Side-chain preferences of a minibinder against a Rerduovirus tail assembly chaperone

The binding site on the Rerduovirus tail assembly chaperone is a mostly helical surface where hydrophobic side chains lie among acidic and neutral polar ones. A binder must cover the nonpolar parts without paying too much to strip water from their polar neighbours. Variants of an 86-residue helical minibinder were compared at this site, each against the best design so far, called the parent. All structures and outcomes were computational predictions, untested by experiment.

Target sequence: MSNTYSLDQLRADLDKEFAPVVIRVDGEDLVLRNVLRCGETERNAVLDLLAEFESDEDSAEDAEAVKRSLEVIREVLTVIVKDGKGKKLVDALDGDAALTMSVFSKWQAEAQVGEA

Starting binder sequence: PSPLEREEHRQFLLDLVAIIMITLKLLIKVASANYNMSKKAIEEDPELGEEEREGLREFMAFNARFIALMTAQYNFHARVDARLRQ

A model of the two together, with the target as the first chain:
């Protein structure tokens, strides 16, 4: 009895520690989740994308390498947005590199790290 | 919490920190490339006007600040990773 836990209570504890980042696009709230709070298929897709990045580490100064790295960021963002709405977020970024980097870094800082 | 629950929590944090460190490397790589390409354009393209040069300098400053912040975070999480493995 003293070691019995509610699954809902444990889920709520994780939600408090790793609260998602919310980005409003056209009046709709898009929820960017911690990778480890995604389903297994989504988590594995993100890990595969990051592994592709790591395997291709030769040049940061090549315009083509920048395009590949930004595409990895867009694909990760597509996967982590709840309810399959990642395309809406990426479309709204409209290829703006600074905005895309800013959204990704906010997600990394606030949803991945969480509040300590 | 039980010893098993503490070990599971520790492993969860190790997985999370690994993902964080990779995402920071990705951001640093993009920002570094942006900075270097902008600097090269300023130095080598004689057809750039003053407004274009000012825009590129501002973009370089944005990316330089971005790199500094992401590198500090990377180093912090590298220390967290080392402590979790002890």
């Amino acid at each position: 009895m003293s070691n019995t836990y509610s699954l809902d209570q444990l889920r709520a504890d994780l939600d408090k520690e790793f609260a998602p980042v919310v980005i409003r696009v056209d009046g709709e709230d898009l929820v960017l989740r911690n990778v480890l709070r995604c389903g297994e298929t989504e988590r594995n897709a993100v890990l595969d994308l990051l592994a592709e990045f790591e395997s291709d580490e030769d040049s940061a100064e090549d315009a083509e390498a920048v395009k590949r790295s930004l595409e990895v960021i867009r694909e990760v963002l597509t996967v982590i947005v709840k309810d399959g709405k990642g395309k809406k977020l990426v479309d709204a970024l409209d290829g703006d590199a600074a905005l895309t980097m800013s959204v990704f870094s906010k997600w990394q800082a606030e949803a991945q790290v969480g509040e300590a | 919490p039980s010893p098993l629950e503490r070990e599971e929590h520790r492993q969860f944090l190790l997985d999370l920190v690994a993902i964080i460190m990779i995402t920071l490397k990705l951001l640093i790589k993009v920002a570094s490339a942006n900075y270097n390409m902008s600097k090269k354009a300023i130095e080598e393209d004689p057809e750039l006007g003053e407004e274009e040069r000012e825009g590129l300098r501002e973009f370089m400053a944005f990316n330089a600040r971005f790199i500094a912040l992401m590198t500090a975070q990377y180093n912090f999480h590298a220390r967290v990773d080392a402590r979790l493995r002890q």

The Lys25Leu variant's affinity for the target was estimated to be far lower than that of the starting design. In the binder's first helix, Lys25 had rested against target Phe53 and formed salt bridges with Glu54 and Glu57. Leucine cannot pair with carboxylates, but the variant could not be placed reliably on the target, so the cause of the loss remained uncertain.

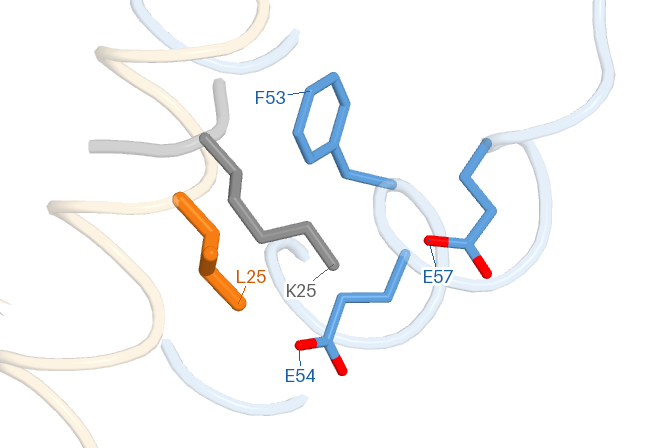
Lys25Leu near target Phe53, Glu54 and Glu57, with the old side chain in gray, the new one in orange and target residues in blue. Throughout, dashed lines are the polar contacts of just the one model drawn; some don't hold up in repeat predictions, and the text doesn't count them.

The Phe66Ile variant was predicted to bind more tightly than the parent and replaced it. In the second helix, Phe66 had lain against target Met101 and Ser105, whereas isoleucine only grazed Met101. The first helix gained contacts with target Val35, Arg43 and Leu47, suggesting that the smaller side chain let the binder settle more favorably.

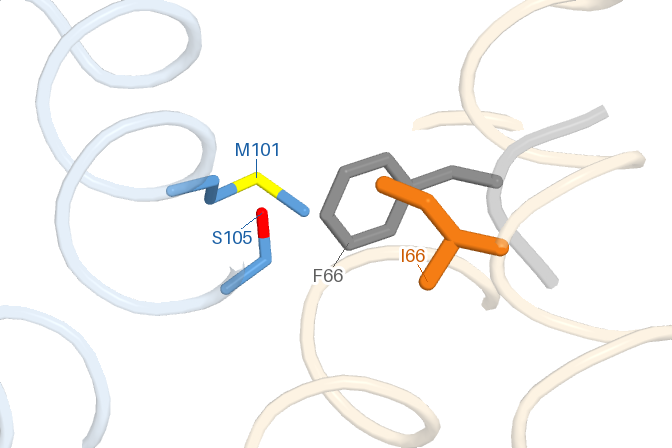
Phe66Ile beside target Met101 and Ser105.

In the computational screen, Ile22Met was predicted to weaken binding. Methionine kept isoleucine's contacts with target Leu50 and Glu54 but lost Phe53, and binder Thr23 lost its hydrogen bond to target Gln108. Either loss may have mattered in this parent.

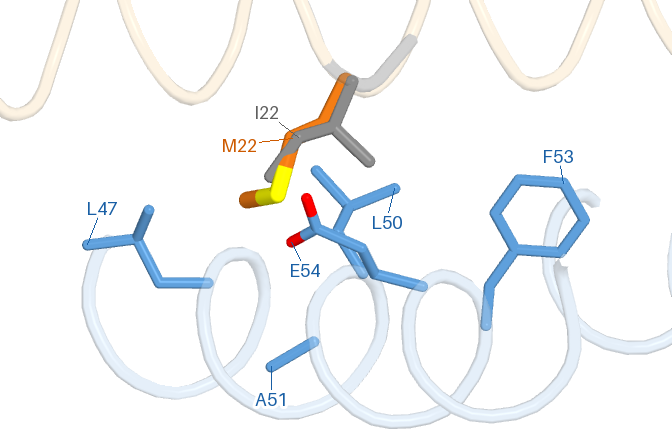
Ile22Met among target Leu50, Phe53 and Glu54.

Predicted binding improved after Val30Leu, which was carried forward. Valine had touched only target Met101 in the parent, while the longer leucine also reached Val66, Ser69 and Leu70. It appeared to fit this largely nonpolar patch better than the beta-branched valine, and leucine also generally favors a helix more.

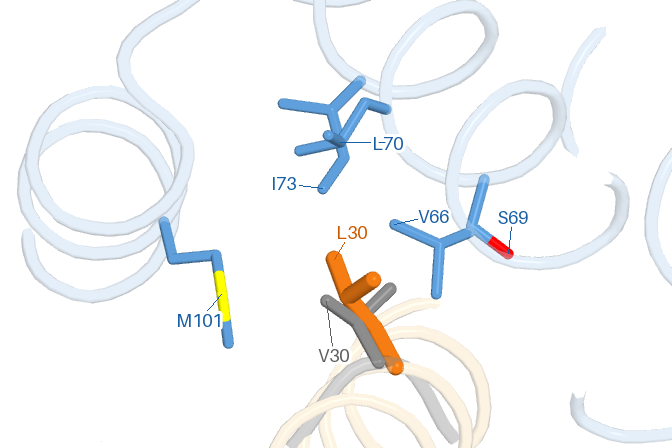
Val30Leu with target Val66, Ser69, Leu70 and Met101.

Leu16Ile was expected to leave binding about as it was, and was not kept. Isoleucine retained contact with target Val35 and Leu36 and added Val113. Binder Gln73 and His77, however, lost their interactions with target Gln112, possibly offsetting that addition.

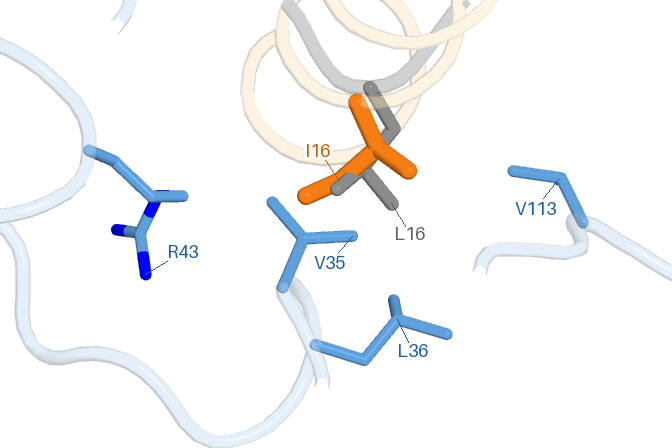
Leu16Ile near target Val35, Leu36 and Val113.

The Leu27Ser variant's affinity was estimated to be lower than the parent's. Leucine had packed against target Phe104 and Gln108, whereas serine made only a hydrogen bond to Gln108. Other hydrogen bonds appeared elsewhere, but contacts with target Val46 and Leu47 disappeared. The polar gains apparently did not repay the lost hydrophobic packing.

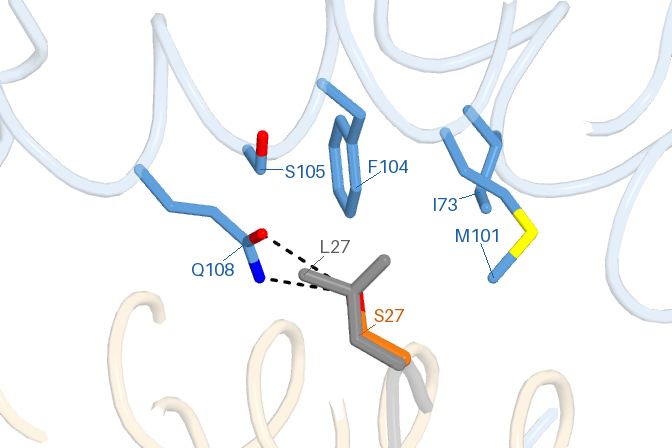
Leu27Ser with target Phe104, Ser105 and Gln108.

The Lys25Ala variant was predicted to bind about as well as the parent, which was retained. Alanine gave up the contact with target Phe53 and the salt bridges to Glu54 and Glu57, while the backbone of binder Ile20 gained a hydrogen bond to target Gln108. The salt bridges thus seemed dispensable, and their loss alone was unlikely to explain the earlier leucine result.

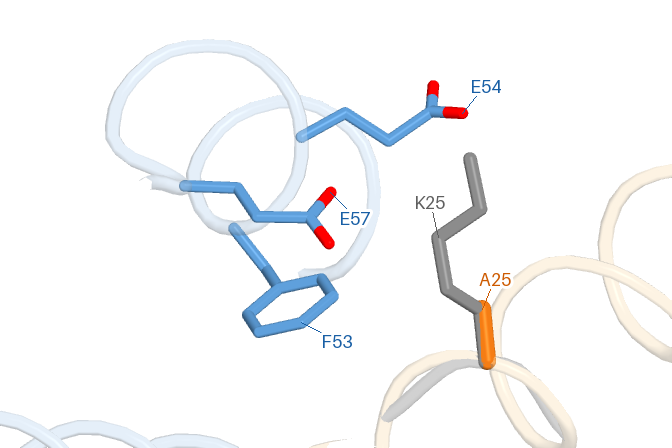
Lys25Ala facing target Phe53, Glu54 and Glu57.

In the screen, Leu16Val+Ile22Met was predicted to strengthen binding, and both mutations entered the parent. Binder Val16 kept target Leu36 and exchanged Val35 for Val113, while Met22 again lacked the contact with target Phe53. Elsewhere, binder Ile19 reached target Arg43 and binder Ala33 reached target Asp62. Ile22Met had been unfavorable alone in an earlier parent, but Leu16Val was never tested separately, so the gain could be assigned only to the pair.

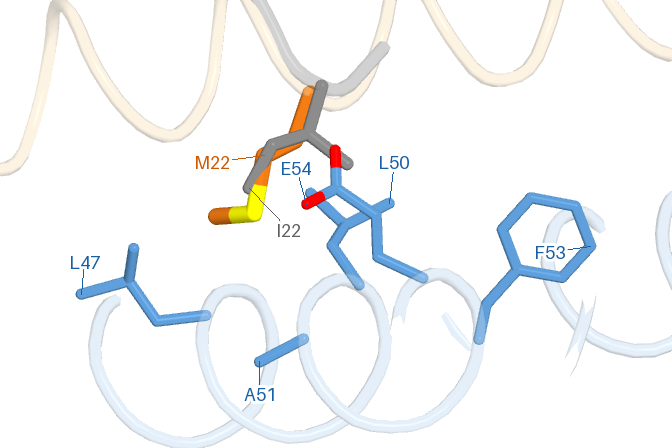
The Ile22Met mutation of the pair, with target Leu50, Ala51, Phe53 and Glu54.

Modelled binding was essentially unchanged after Phe76Lys, and phenylalanine stayed. This second-helix position traded a contact with target Gly114 for a hydrogen bond to Gln112. Both lie in the loop at the end of the target chain, which seemed to accept either an aromatic or a charged neighbour.

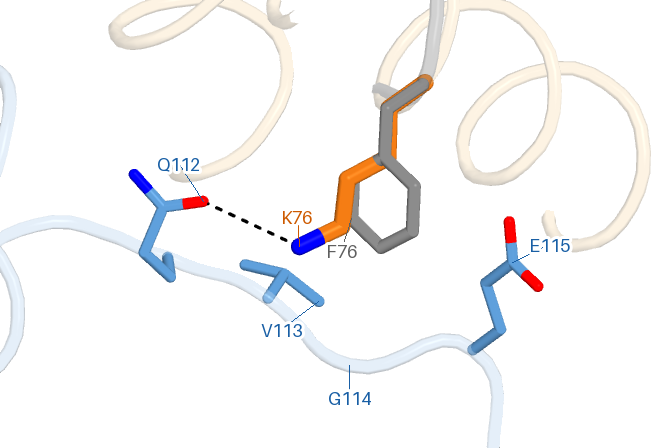
Phe76Lys beside target Gln112, Val113, Gly114 and Glu115.

Leu24Val was expected to make little difference to binding and was not adopted. Both side chains leaned on target Gln108. New contacts elsewhere, including binder Leu27 with target Ser105 and binder Met70 with target Gln108, brought no evident benefit.

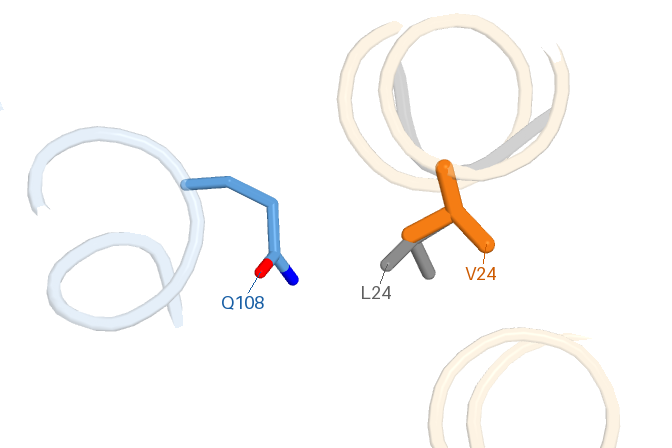
Leu24Val next to target Gln108.

The Val16Arg variant's affinity was estimated to be close to the parent's, so valine remained. Arginine kept the contact with target Leu36, formed a salt bridge with Glu115 and hydrogen bonded to the backbone of Ala111 and Val113. The cost of desolvating and ordering a long, charged side chain may have cancelled these additions.

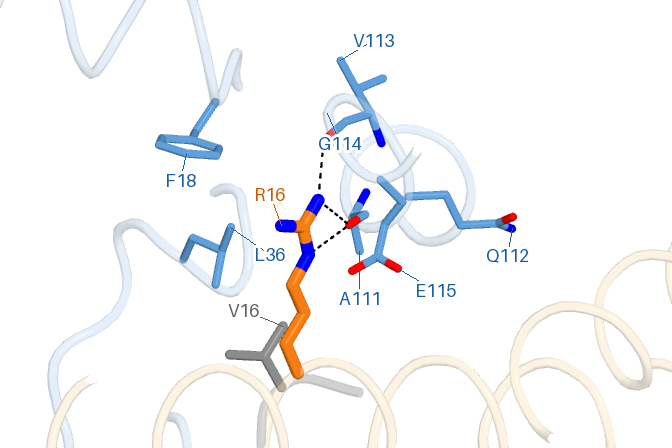
Val16Arg with target Leu36, Ala111, Val113 and Glu115.

The Leu24Ala variant was predicted to bind more tightly than the parent and took its place. Leucine had pressed against target Gln108, which alanine scarcely reached. That glutamine now formed hydrogen bonds with binder Thr23 and the backbone of binder Ile20, and Thr23 also regained contact with target Leu50. Removing bulk plausibly gave the glutamine's amide room to meet polar partners.

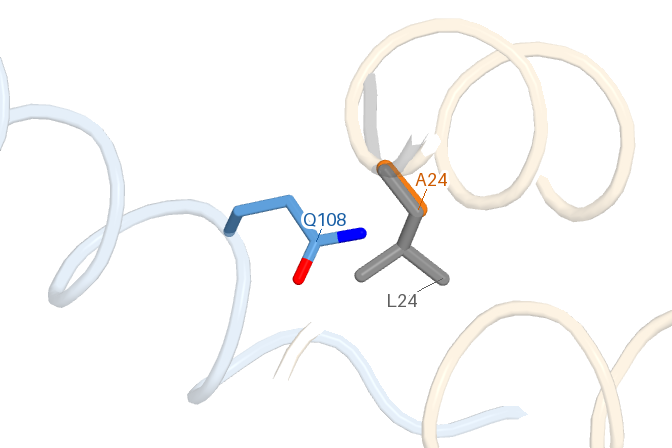
Leu24Ala next to target Gln108.

The screen predicted that Leu27Val+Leu30Gln would weaken binding greatly. Binder Val27 kept target Phe104 but lost Ser105. Binder Gln30 lost target Val66, stayed against Ser69, Leu70 and Met101, and hydrogen bonded to the Leu70 backbone. Shortening one side chain and placing an amide in nonpolar surroundings could both have been costly, but their effects were not separated.

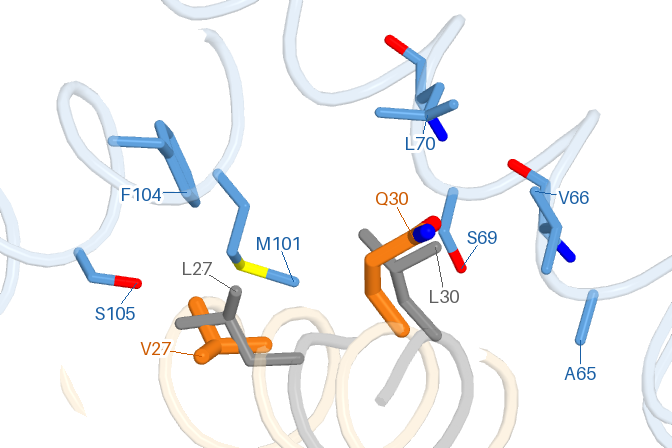
Leu27Val+Leu30Gln among target Val66, Ser69, Leu70, Met101, Phe104 and Ser105.

Computed binding was about the same after Leu30Ser, and leucine was retained. Serine touched only target Met101, giving up Val66, Ser69 and Leu70, while binder Leu27, Phe62 and Ile66 gained contacts with target Gln108, Ser102 and Met101, respectively. These may have compensated, and the result suggested that leucine's reach was not essential here.

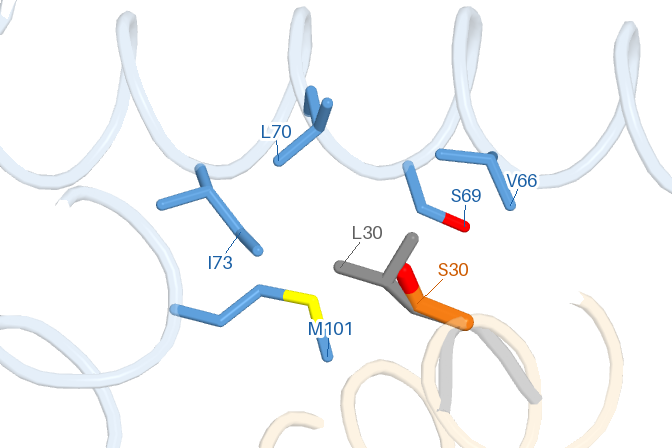
Leu30Ser with target Val66, Ser69, Leu70 and Met101.

Leu27Met was expected to leave binding much as it was and was not carried forward. Methionine preserved the contacts with target Phe104 and Ser105 and added Met101, while binder Leu26 exchanged target Phe104 for Val72. A flexible hydrophobic side chain of similar size seemed an adequate substitute for leucine.

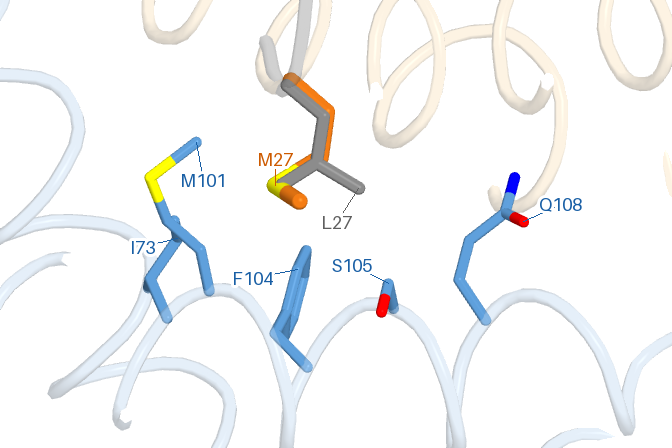
Leu27Met against target Met101, Phe104 and Ser105.

The Leu26Phe+Ala33Tyr variant's affinity was estimated to be below that of the parent. Binder Leu26 had nestled among target Phe53, Ser69, Ile73 and Phe104, but phenylalanine met only Phe53 and Val72. Binder Tyr33 spread from target Asp62 onto Ala60, Glu61 and Val66, while binder Met37 lost target Asp62 and Ala63. Either ring may have been too bulky for its position.

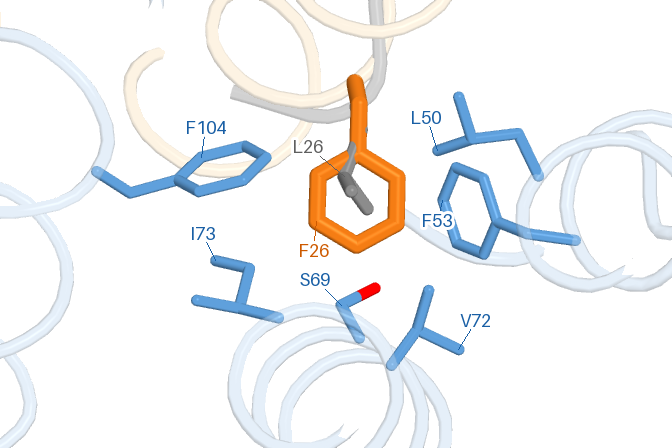
The Leu26Phe mutation of the pair, with target Phe53, Ser69, Val72, Ile73 and Phe104.

The Ile19Asn variant was predicted to bind far less tightly than the parent. Isoleucine had occupied a mostly hydrophobic patch formed by target Val35, Arg43, Val46 and Leu47. With asparagine, no dependable bound arrangement emerged, consistent with a small polar amide being unable to replace a nonpolar anchor.

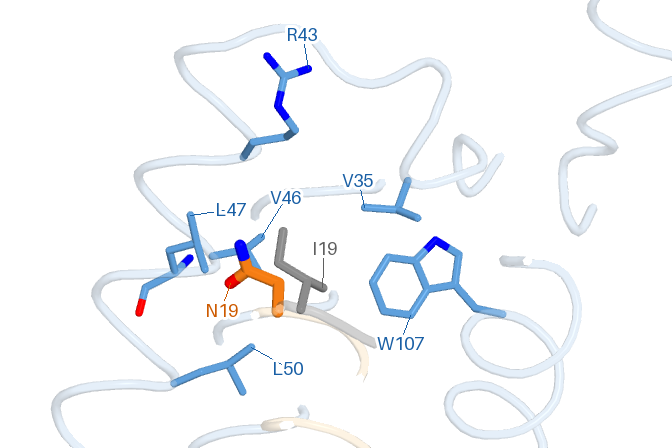
Ile19Asn, overlaid on the parent's pose, with target Val35, Arg43, Val46 and Leu47.

In the screen, Ala24Ile+Asn63Tyr was predicted to weaken binding sharply. Binder Ile24 packed against target Gln108, whose hydrogen bonds to binder Ile20 and Thr23 disappeared. Binder Asn63 had only brushed target Met101, and tyrosine found no lasting contact. Renewed crowding of the glutamine would fit the other results at position 24, although a cost from the tyrosine could not be excluded.

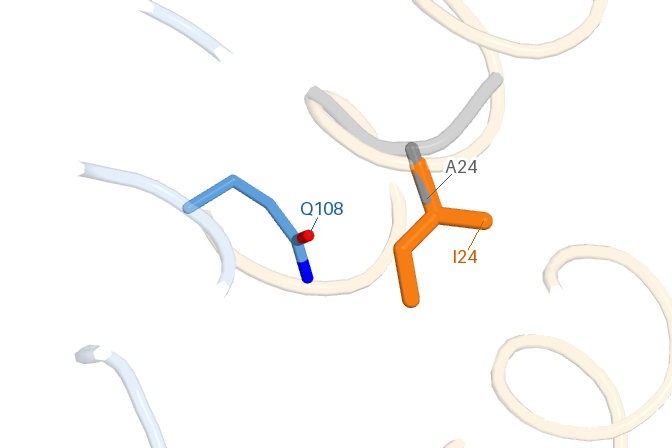
The Ala24Ile mutation of the pair, with target Gln108.

The best design overall carried Leu16Val+Ile22Met+Leu24Ala+Val30Leu+Phe66Ile. Its interface was modelled with confidence, and it was predicted to bind far better than the starting design.

Final binder sequence: PSPLEREEHRQFLLDVVAIIMMTAKLLIKLASANYNMSKKAIEEDPELGEEEREGLREFMAFNARIIALMTAQYNFHARVDARLRQ

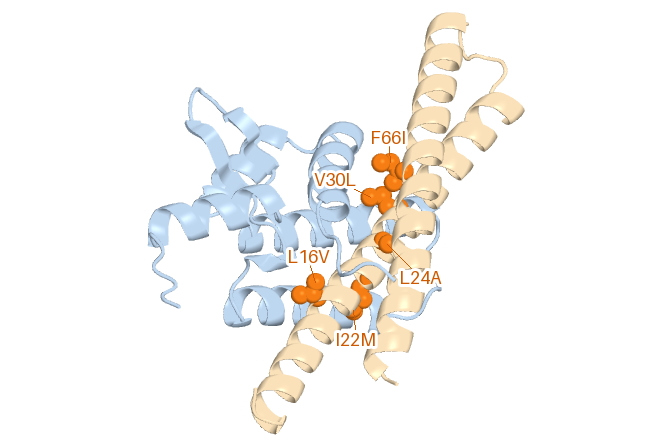
The final complex, with the target in pale blue, the binder in pale orange and side chains that differ from the start as orange spheres.

The predictions favored a continuous hydrophobic face on the binder's first helix. Ile19 covered target Val35, Val46 and Leu47, binder Leu26 sat among target Phe53, Ile73 and Phe104, and leucine or methionine at position 27 lay against target Phe104. Leucine was preferred to valine at position 30, though serine was tolerated, and Met22 was favored only in the company of Val16. Less bulk was favored in two places: alanine at position 24, where target Gln108 could hydrogen bond to binder Thr23 and the Ile20 backbone, and isoleucine rather than phenylalanine at position 66.

Binder positions 16 and 76 accepted positive charge without predicted gain, and position 25 accepted lysine or alanine. The predictions argued against leucine at position 25 and small polar side chains at 19 or 27. They also disfavored valine at 27 with glutamine at 30, aromatic rings at both 26 and 33, and isoleucine at 24 with tyrosine at 63, each tested only as a pair.